Side-chain replacements in a nanobody against a Bacillota phosphoribosyltransferase domain-containing protein

The target was a phosphoribosyltransferase domain-containing protein from Bacillota.

Target sequence: MAKRFYELTVAGCARTLPIINLNDTLAIAGFVMLGDVELCEKCAHELAKKIPADTEIIMTAETKGIPLAAELARQIGMPYYITARKSVKAYMEDPIWVEDESITTMGKQRLYLMNTDIERIKGRRVLLLDDVISTGGSMTALRNLAAKAGGHVIGQAAVLAEGDAVRREDIIFLAELPLFAAE

Starting nanobody, numbered sequentially rather than by an antibody scheme: EVQLVESGGGLVQPGGSLRLSCAASGFTSSILAMGWFRQAPGQEREFVALIIRNSGSTDYEDSAKGRFTISRDNAKNTVYLQMNSLKPEDTGVYFCAAAVPLDNRDSAKQYWGQGTQVTVSS

Co-folded model of the target and the binder:
Amino acid sequence: MAKRFYELTVAGCARTLPIINLNDTLAIAGFVMLGDVELCEKCAHELAKKIPADTEIIMTAETKGIPLAAELARQIGMPYYITARKSVKAYMEDPIWVEDESITTMGKQRLYLMNTDIERIKGRRVLLLDDVISTGGSMTALRNLAAKAGGHVIGQAAVLAEGDAVRREDIIFLAELPLFAAE
Amino acid sequence: EVQLVESGGGLVQPGGSLRLSCAASGFTSSILAMGWFRQAPGQEREFVALIIRNSGSTDYEDSAKGRFTISRDNAKNTVYLQMNSLKPEDTGVYFCAAAVPLDNRDSAKQYWGQGTQVTVSS
Repeated sequence: MAKRFYELTVAGCARTLPIINLNDTLAIAGFVMLGDVELCEKCAHELAKKIPADTEIIMTAETKGIPLAAELARQIGMPYYITARKSVKAYMEDPIWVEDESITTMGKQRLYLMNTDIERIKGRRVLLLDDVISTGGSMTALRNLAAKAGGHVIGQAAVLAEGDAVRREDIIFLAELPLFAAE
Repeated sequence: EVQLVESGGGLVQPGGSLRLSCAASGFTSSILAMGWFRQAPGQEREFVALIIRNSGSTDYEDSAKGRFTISRDNAKNTVYLQMNSLKPEDTGVYFCAAAVPLDNRDSAKQYWGQGTQVTVSS
């Protein structure tokens, strides 16, 4: 069984990504920022140059976008950032939520915000952030949740745009990531 | 109701050509990729060709390169496999496949058509 690799350079960082089958037809390059301090710092640095200057709050979803959101917020001087959760936690009171309307086999994924998140979003200009934008379904869910919390989404950003996302004019990204045939 | 419907199979002599079609309907989310697999009697289903829907990027198994061409008509939600210079070893049931995301990059659902028979013999 021969492994396939994709060579990526982003934000001056070179990384060798394994190509991973998602099913019998499609594979992706496995881009992982979790635990990669240099990659996270350098990508946040480049994104800070490109995002709208009037951004007031950064919003991402758990889990893969969290390190990037935290580092970007730190670099641009924001004391908070927002993480949408995929389940209701015991400490959350009166959460709001939206459904991720992607095709699923066993029900829909929900994204939740708690009251303190809503208070930080309301009336503010929101940047949506993720590590990779592919189909855009997760970003659409985040946009809807931010709007429900009373925020004004002014941008959508990621490190990588994958597949069809590379042609979108309403997103900010640093590099492109191809899709692959499963082998 | 999600459906992939193949057509264009048949009996052809070695060196001949066939054009397979696959029409997709009933999908509520974007299809990321469509492709063709084939299965000879007693064998496992094997990859033949893939096209990424919007970019148009293609991939082929080695024996198909130079002989087969996958293409798309997004307006008809249809993909085609032009098969030239057919050989007896191309004989099998050809299945249309579609990959649709279930989650953000963590998984995708595989859909299959019912298959269309391609027989290459004298």

All structures, and all judgments of whether a replacement strengthened, weakened or preserved binding, were computed rather than measured.

The first mutant combined L102Y and A108S in the binder's CDR3 and gave a predicted loss against the starting design, which served as the reference. Both replacements added a hydroxyl where the side chain had been purely hydrocarbon. Neither design could be placed reliably on the target, so the loss could not be traced to a contact.

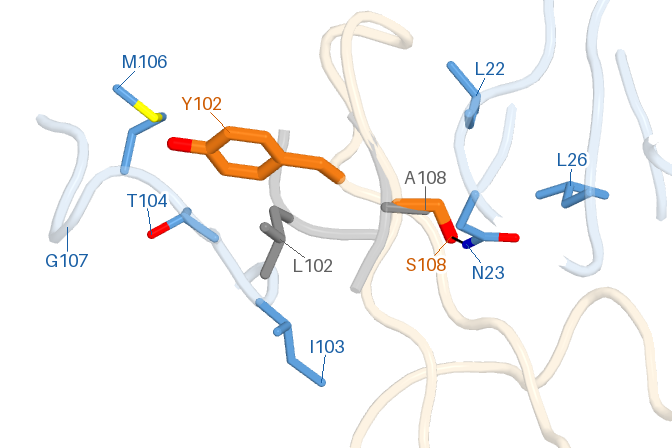
Binder L102Y and A108S near target L22, N23, L26, I103, T104 and M106, with old side chains in gray, new ones in orange and target residues in blue. The close-ups each come from a single predicted structure, whose polar contacts are dashed; the text follows the consensus of the predictions, so the two can differ.

R105S, also in CDR3, was disfavored by the calculation. It exchanged a long, positively charged side chain for a short, neutral one. Reach or charge may have mattered, but the binding geometry was uncertain both before and after.

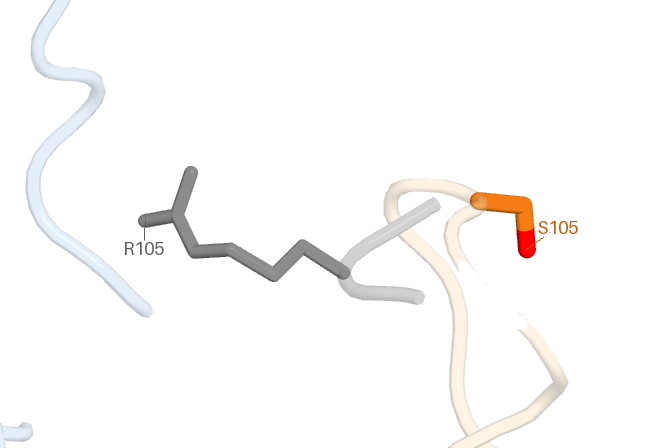
Binder R105S, with the old binder laid onto the new pose and no target residue close enough to be drawn.

Q110I, toward the end of CDR3, was predicted to diminish binding. Isoleucine lacks the amide that lets glutamine donate and accept hydrogen bonds. With no dependable model of either complex, it was unclear whether any such bond had been broken.

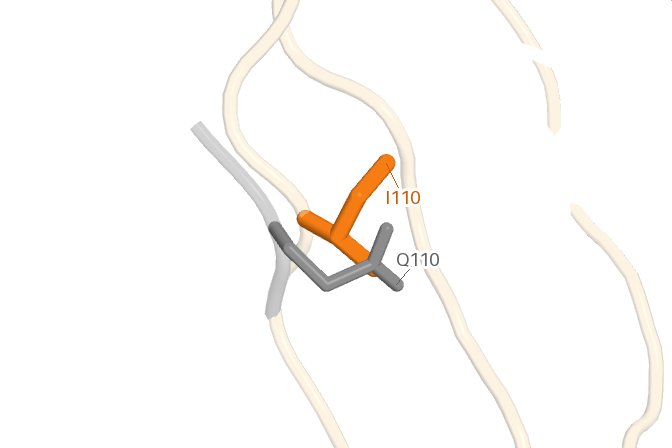
Binder Q110I, with the old binder overlaid on the new pose and no target residue within drawing range.

A99Q, near the start of CDR3, was inferior by the score. A methyl group gave way to a longer, polar side chain that needs more room and usually a hydrogen-bonding partner. The binder's position on the target remained unresolved.

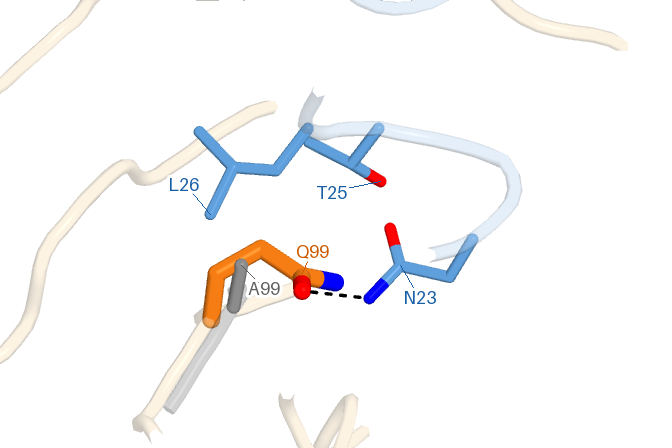
Binder A99Q beside target N23, T25 and L26.

The CDR3 pair A99Y and P101N was expected to hurt. It introduced a large aromatic ring and removed the backbone restraint of a proline. No trustworthy arrangement of the complex emerged, and the effects of the two replacements could not be separated.

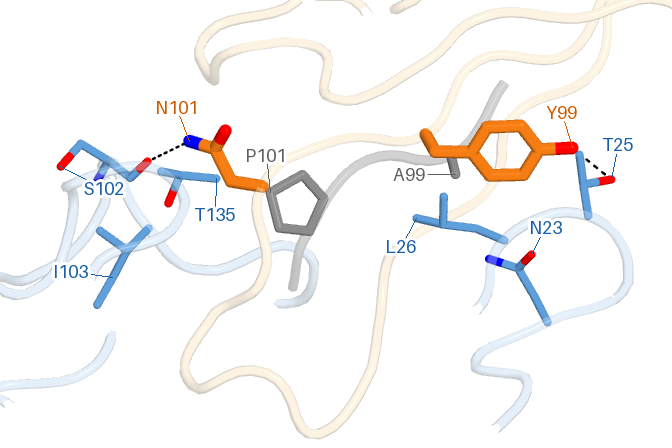
Binder A99Y and P101N with target N23, T25, L26, S102, I103 and T135.

R105Y gave a predicted loss. Tyrosine kept much of the bulk that serine had lacked at this CDR3 position, yet both fell below arginine. This suggested that size alone was insufficient and that the positive charge might count, although the modelled placement was too uncertain to show a partner.

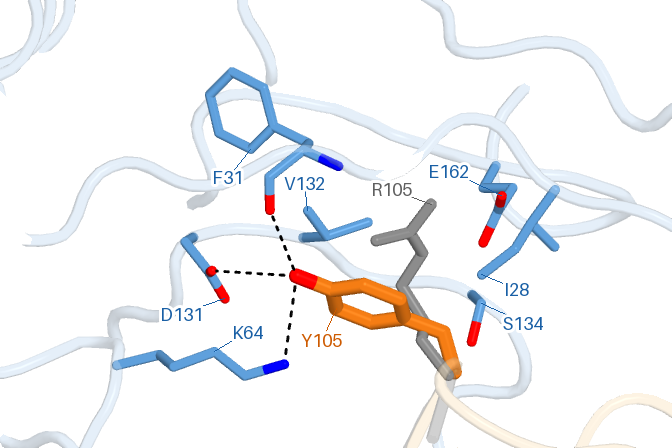
Binder R105Y among target I28, F31, K64, D131, V132, S134 and E162.

A97H together with A99Y was disfavored by the calculation. Two alanines at the base of CDR3 became ring-bearing residues, which may have crowded the loop, but again there were no reliable contacts to inspect. The starting design was still the reference.

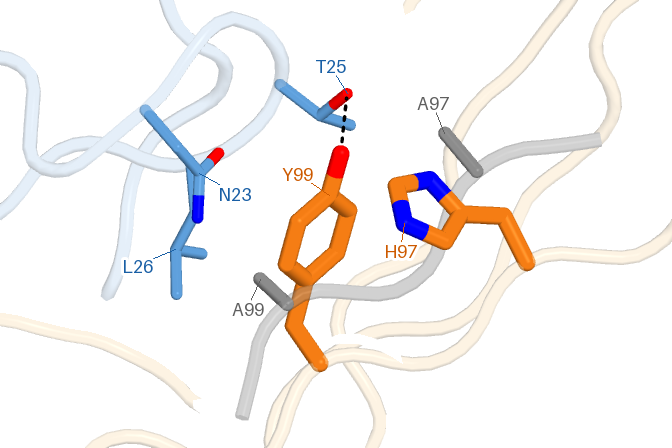
Binder A97H and A99Y with target N23, T25 and L26.

P101F, in CDR3, produced a large predicted gain. Whereas the proline design had no well-defined position on the target, the mutant did, and its F101 lay against target L22, L26, I28 and L179. These aliphatic side chains formed a hydrophobic patch well suited to a broad, nonpolar ring. Covering that patch probably anchored the binder, and releasing the proline's backbone restraint may also have helped. P101F was carried forward, and this mutant became the reference.

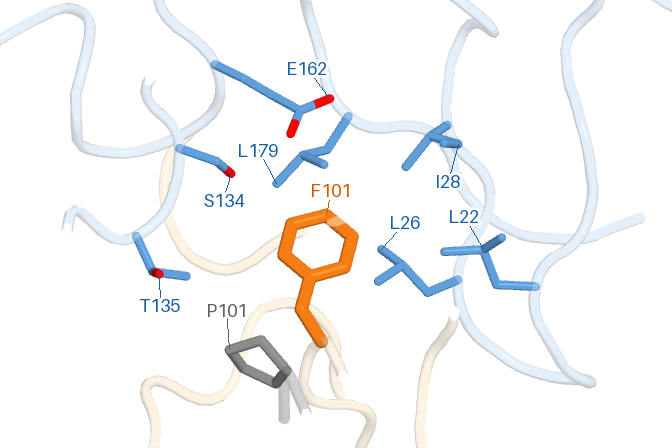
Binder P101F among target L22, L26, I28, S134, T135, E162 and L179.

N54S in CDR2 and D103S in CDR3, made together, were predicted to boost binding. Binder N54 had rested against target G163 and D164, with a hydrogen bond to the G163 backbone and another from its own backbone to target R167. S54 kept all of this except the bond to G163. Binder D103 had made a backbone-to-backbone hydrogen bond with target I103, touched T104 and T105, and bonded to the T105 backbone, whereas S103 only grazed target D100, S102 and Q109.

Elsewhere, binder V100 took over from binder L102 in contacting target I103, and binder Q110 lost its packing against target D24. The contacts did not readily explain the gain, since hydrogen bonds were given up at both replaced positions, and neither serine could be credited alone. Both were kept in the new reference.

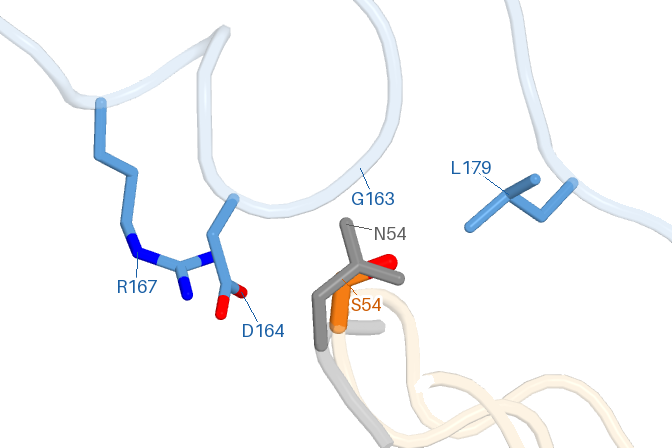
Binder N54S near target G163, D164, R167 and L179.

Q110H was strongly disfavored by the calculation. In the reference, this CDR3 glutamine lay against target N23 and hydrogen-bonded to N23, to T25 and to the backbone of D24 and T25. Histidine touched all three residues but retained hydrogen bonding only to the T25 side chain, and binder V100 lost contact with target I103. The flexible amide apparently matched the donors and acceptors of this target loop in a way that a rigid ring could not.

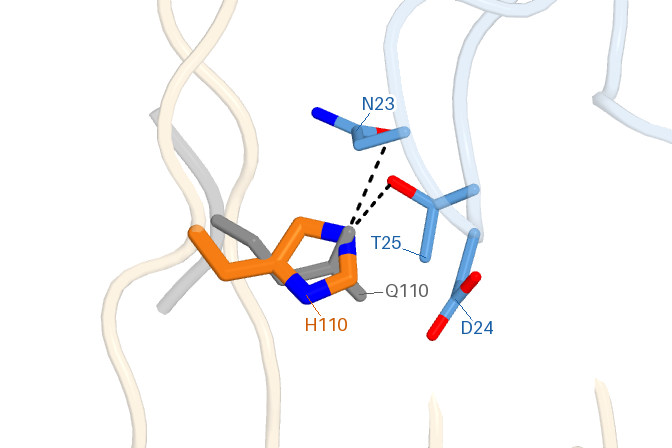
Binder Q110H beside target N23, D24 and T25.

Combining I52M in CDR2 with Q110L in CDR3 led to a large predicted loss. Binder M52 preserved the isoleucine's contacts with target L179 and F180 and extended to A181. Binder L110 still touched target N23 and T25, but the glutamine's hydrogen bonds were gone. Binder S54 gained hydrogen bonds to target D164 and R167, while binder D59 was no longer close to target A181 or E183. Removal of the polar bonds at position 110 was a plausible cause, in line with the histidine mutant, though a contribution from I52M could not be excluded.

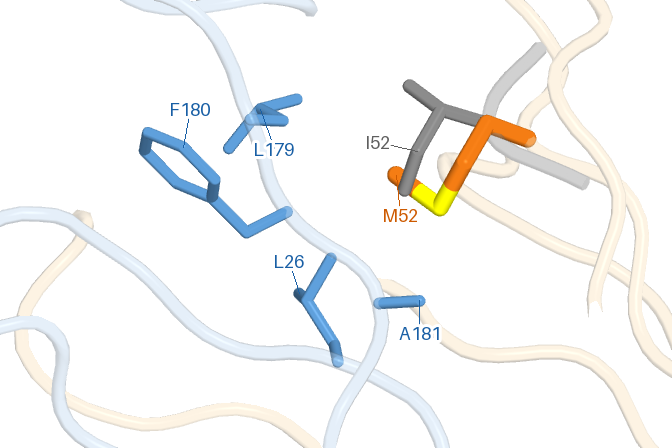
Binder I52M with target L26, L179, F180 and A181.

The mutant carrying F27E in CDR1 and A99L in CDR3 was far inferior by the score. Binder F27 had contacted target I103, and binder A99 had sat against target T25 and L26; after the replacements, the complex could no longer be modelled with confidence. Glutamate is a poor partner for an isoleucine, and leucine may have been too large for the alanine's space. Every mutant that enlarged position 99 had fared worse, but only A99Q had changed it alone.

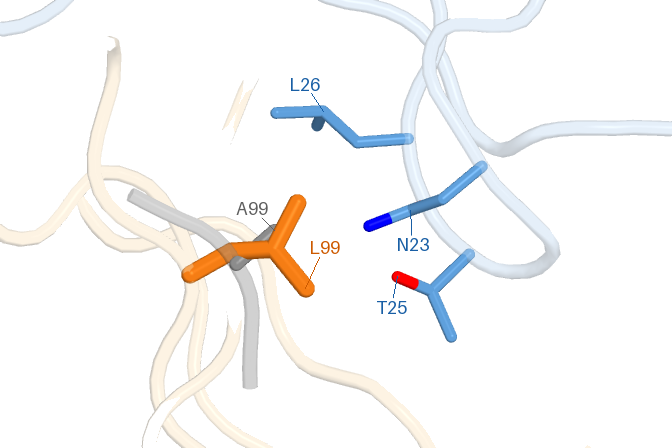
Binder A99L beside target N23, T25 and L26.

D59M in CDR2 with A108I in CDR3 was expected to hurt considerably. Methionine kept the aspartate's contact with target A181 and removed a negative charge from the vicinity of target E183. Binder I108 touched target L26 in addition to L22, which the alanine had already reached. These local changes looked benign, but contacts were lost between binder F37 and target D24, binder A99 and target T25, and binder V100 and target I103. One of the larger side chains may have shifted the binder, though the pair did not reveal which.

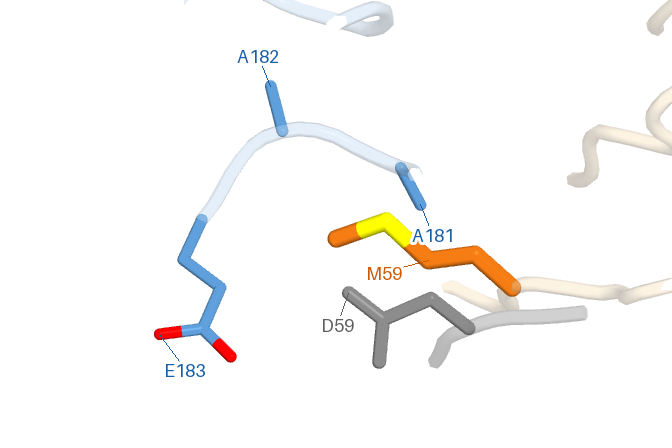
Binder D59M near target A181, A182 and E183.

F101V and A108N, both in CDR3, were predicted to diminish binding sharply. In the reference, binder F101 covered target L22, L26 and I28, and binder A108 also met L22. The mutant had no reliable docking arrangement. Shrinking one side chain and making the other polar probably weakened the hold on the same hydrophobic patch from two directions.

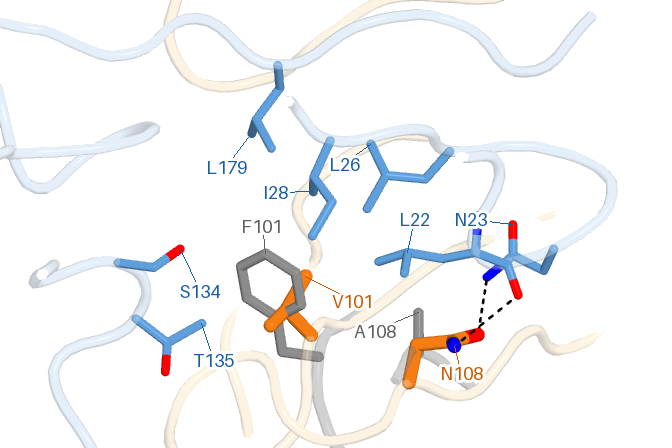
Binder F101V and A108N with target L22, N23, L26, I28 and L179.

L50W, in CDR2, brought a large predicted loss. Tryptophan retained the leucine's contacts with target T25 and A181 and added a hydrogen bond to the T25 backbone, while binder F37 and Q110 also came to rest against T25. However, binder D59, A99 and V100 lost their respective contacts with target A181, T25 and I103. The bulky indole may have disturbed the surrounding fit, but the contacts alone did not account for so large a loss.

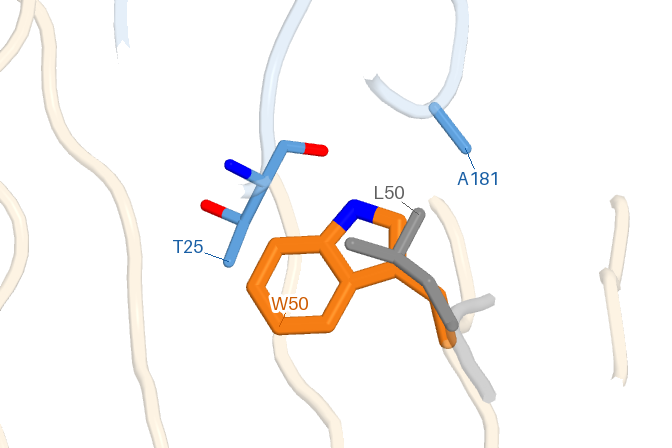
Binder L50W with target T25 and A181.

F101V on its own was disfavored by the calculation. Valine reached only target L26, giving up the ring's contacts with L22 and I28. Binder L32 lost contact with target T135, and binder D106 lost its salt bridge to target K64, which gained a hydrogen bond to the backbone of binder N104. Position 101 thus seemed to need size as well as hydrophobicity. The loss was milder than that of the double mutant, implying that A108N had added a penalty in that background.

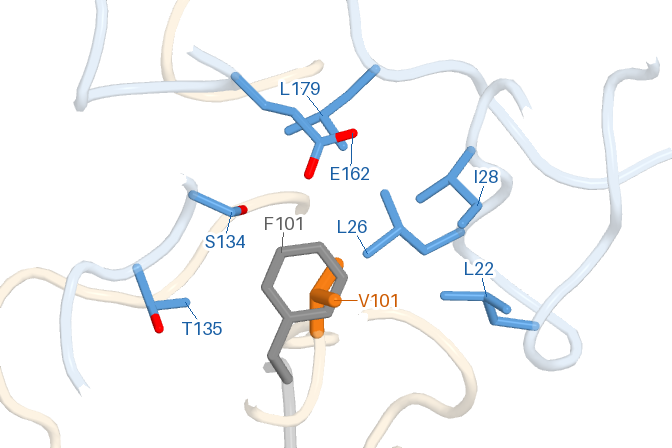
Binder F101V among target L22, L26, I28, S134, T135, E162 and L179.

S29H, in CDR1, left predicted binding essentially unchanged. The serine had made only glancing contact with target T135 and D164, whereas histidine lay against target I103, and binder Q110 gained packing against target D24. The added contacts brought no clear benefit, and the replacement was not carried forward.

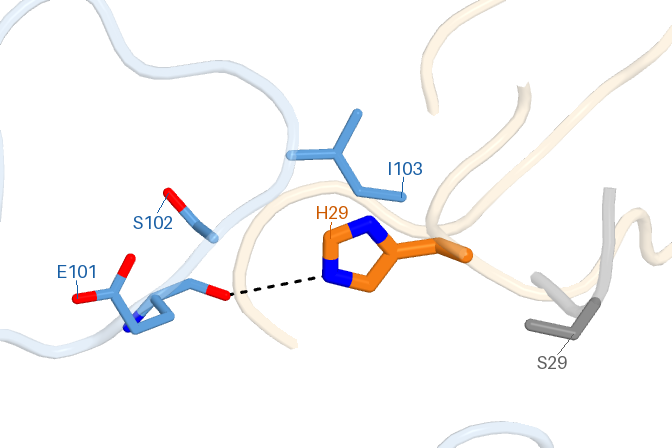
Binder S29H near target E101, S102 and I103, with the old binder laid onto the new pose.

A33V, in CDR1, was favored by the calculation. Alanine had scarcely reached target T25 and L26, while valine settled against both. Binder F37 and Q110 gained packing against T25, and binder D59 and A99 lost their respective contacts with target A181 and T25. Similar shifts had accompanied L50W, so they were unlikely to explain the gain by themselves. More probably, valine's two extra methyl groups filled a small gap beside the target loop. A33V was kept.

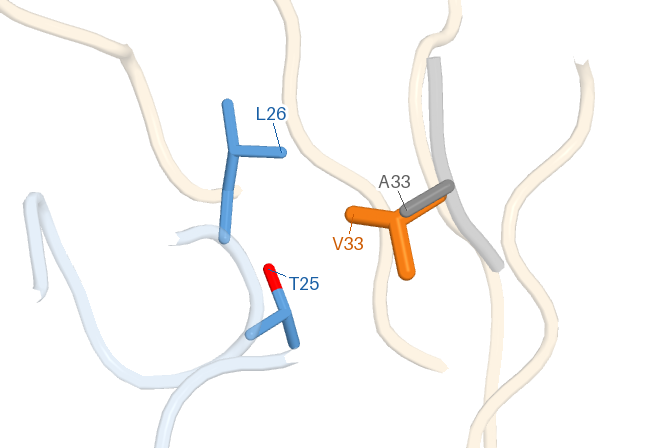
Binder A33V beside target T25 and L26.

The best design overall carried A33V, N54S, P101F and D103S. It was far superior to the starting design by the score, and its interface was modelled with confidence.

Final sequence: EVQLVESGGGLVQPGGSLRLSCAASGFTSSILVMGWFRQAPGQEREFVALIIRSSGSTDYEDSAKGRFTISRDNAKNTVYLQMNSLKPEDTGVYFCAAAVFLSNRDSAKQYWGQGTQVTVSS

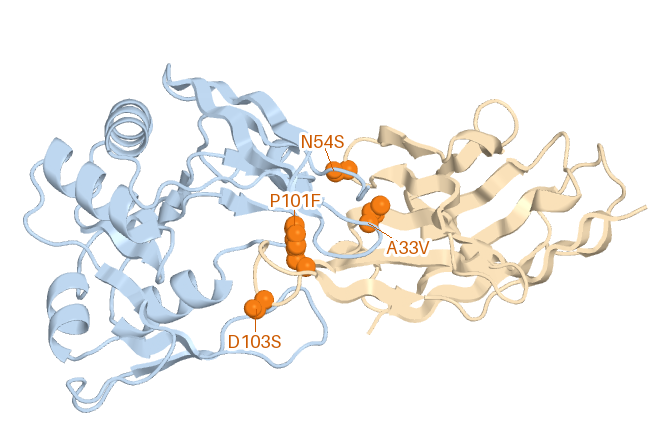
The whole final complex, with the target in pale blue, the binder in pale orange and the side chains that differ from the start as orange spheres.

Above all, the predictions favored a binder that covered the hydrophobic patch of target L22, L26, I28 and L179. A large nonpolar ring at binder position 101 did this best among the residues tried, with phenylalanine preferred to proline and valine. Binder L32, V33, I52, A99 and A108 contacted the same patch. Modest growth to valine was expected to help at position 33, whereas alanine remained the preferred residue at 99 and 108, largely on evidence from double mutants.

Around that patch, the favored design supplied matching polar groups. Glutamine at binder position 110 hydrogen-bonded to the target loop at D24 and T25, supported by packing from binder F37, L50 and W112. Binder R105, R53 and D106 formed modelled salt bridges with target E162, D164 and K64, respectively; of these, only R105 was varied, and both neutral replacements were disfavored in the starting background. Serines at binder positions 54 and 103 were favored as a pair, for reasons the contacts left open.

The predictions argued against shrinking binder F101, removing the amide of Q110 or the charge of R105, placing tryptophan at position 50, and, more tentatively, enlarging A99 or A108. They favored filling a small gap with a small nonpolar addition while preserving the aromatic anchor and the hydrogen bonds to the target's D24 and T25.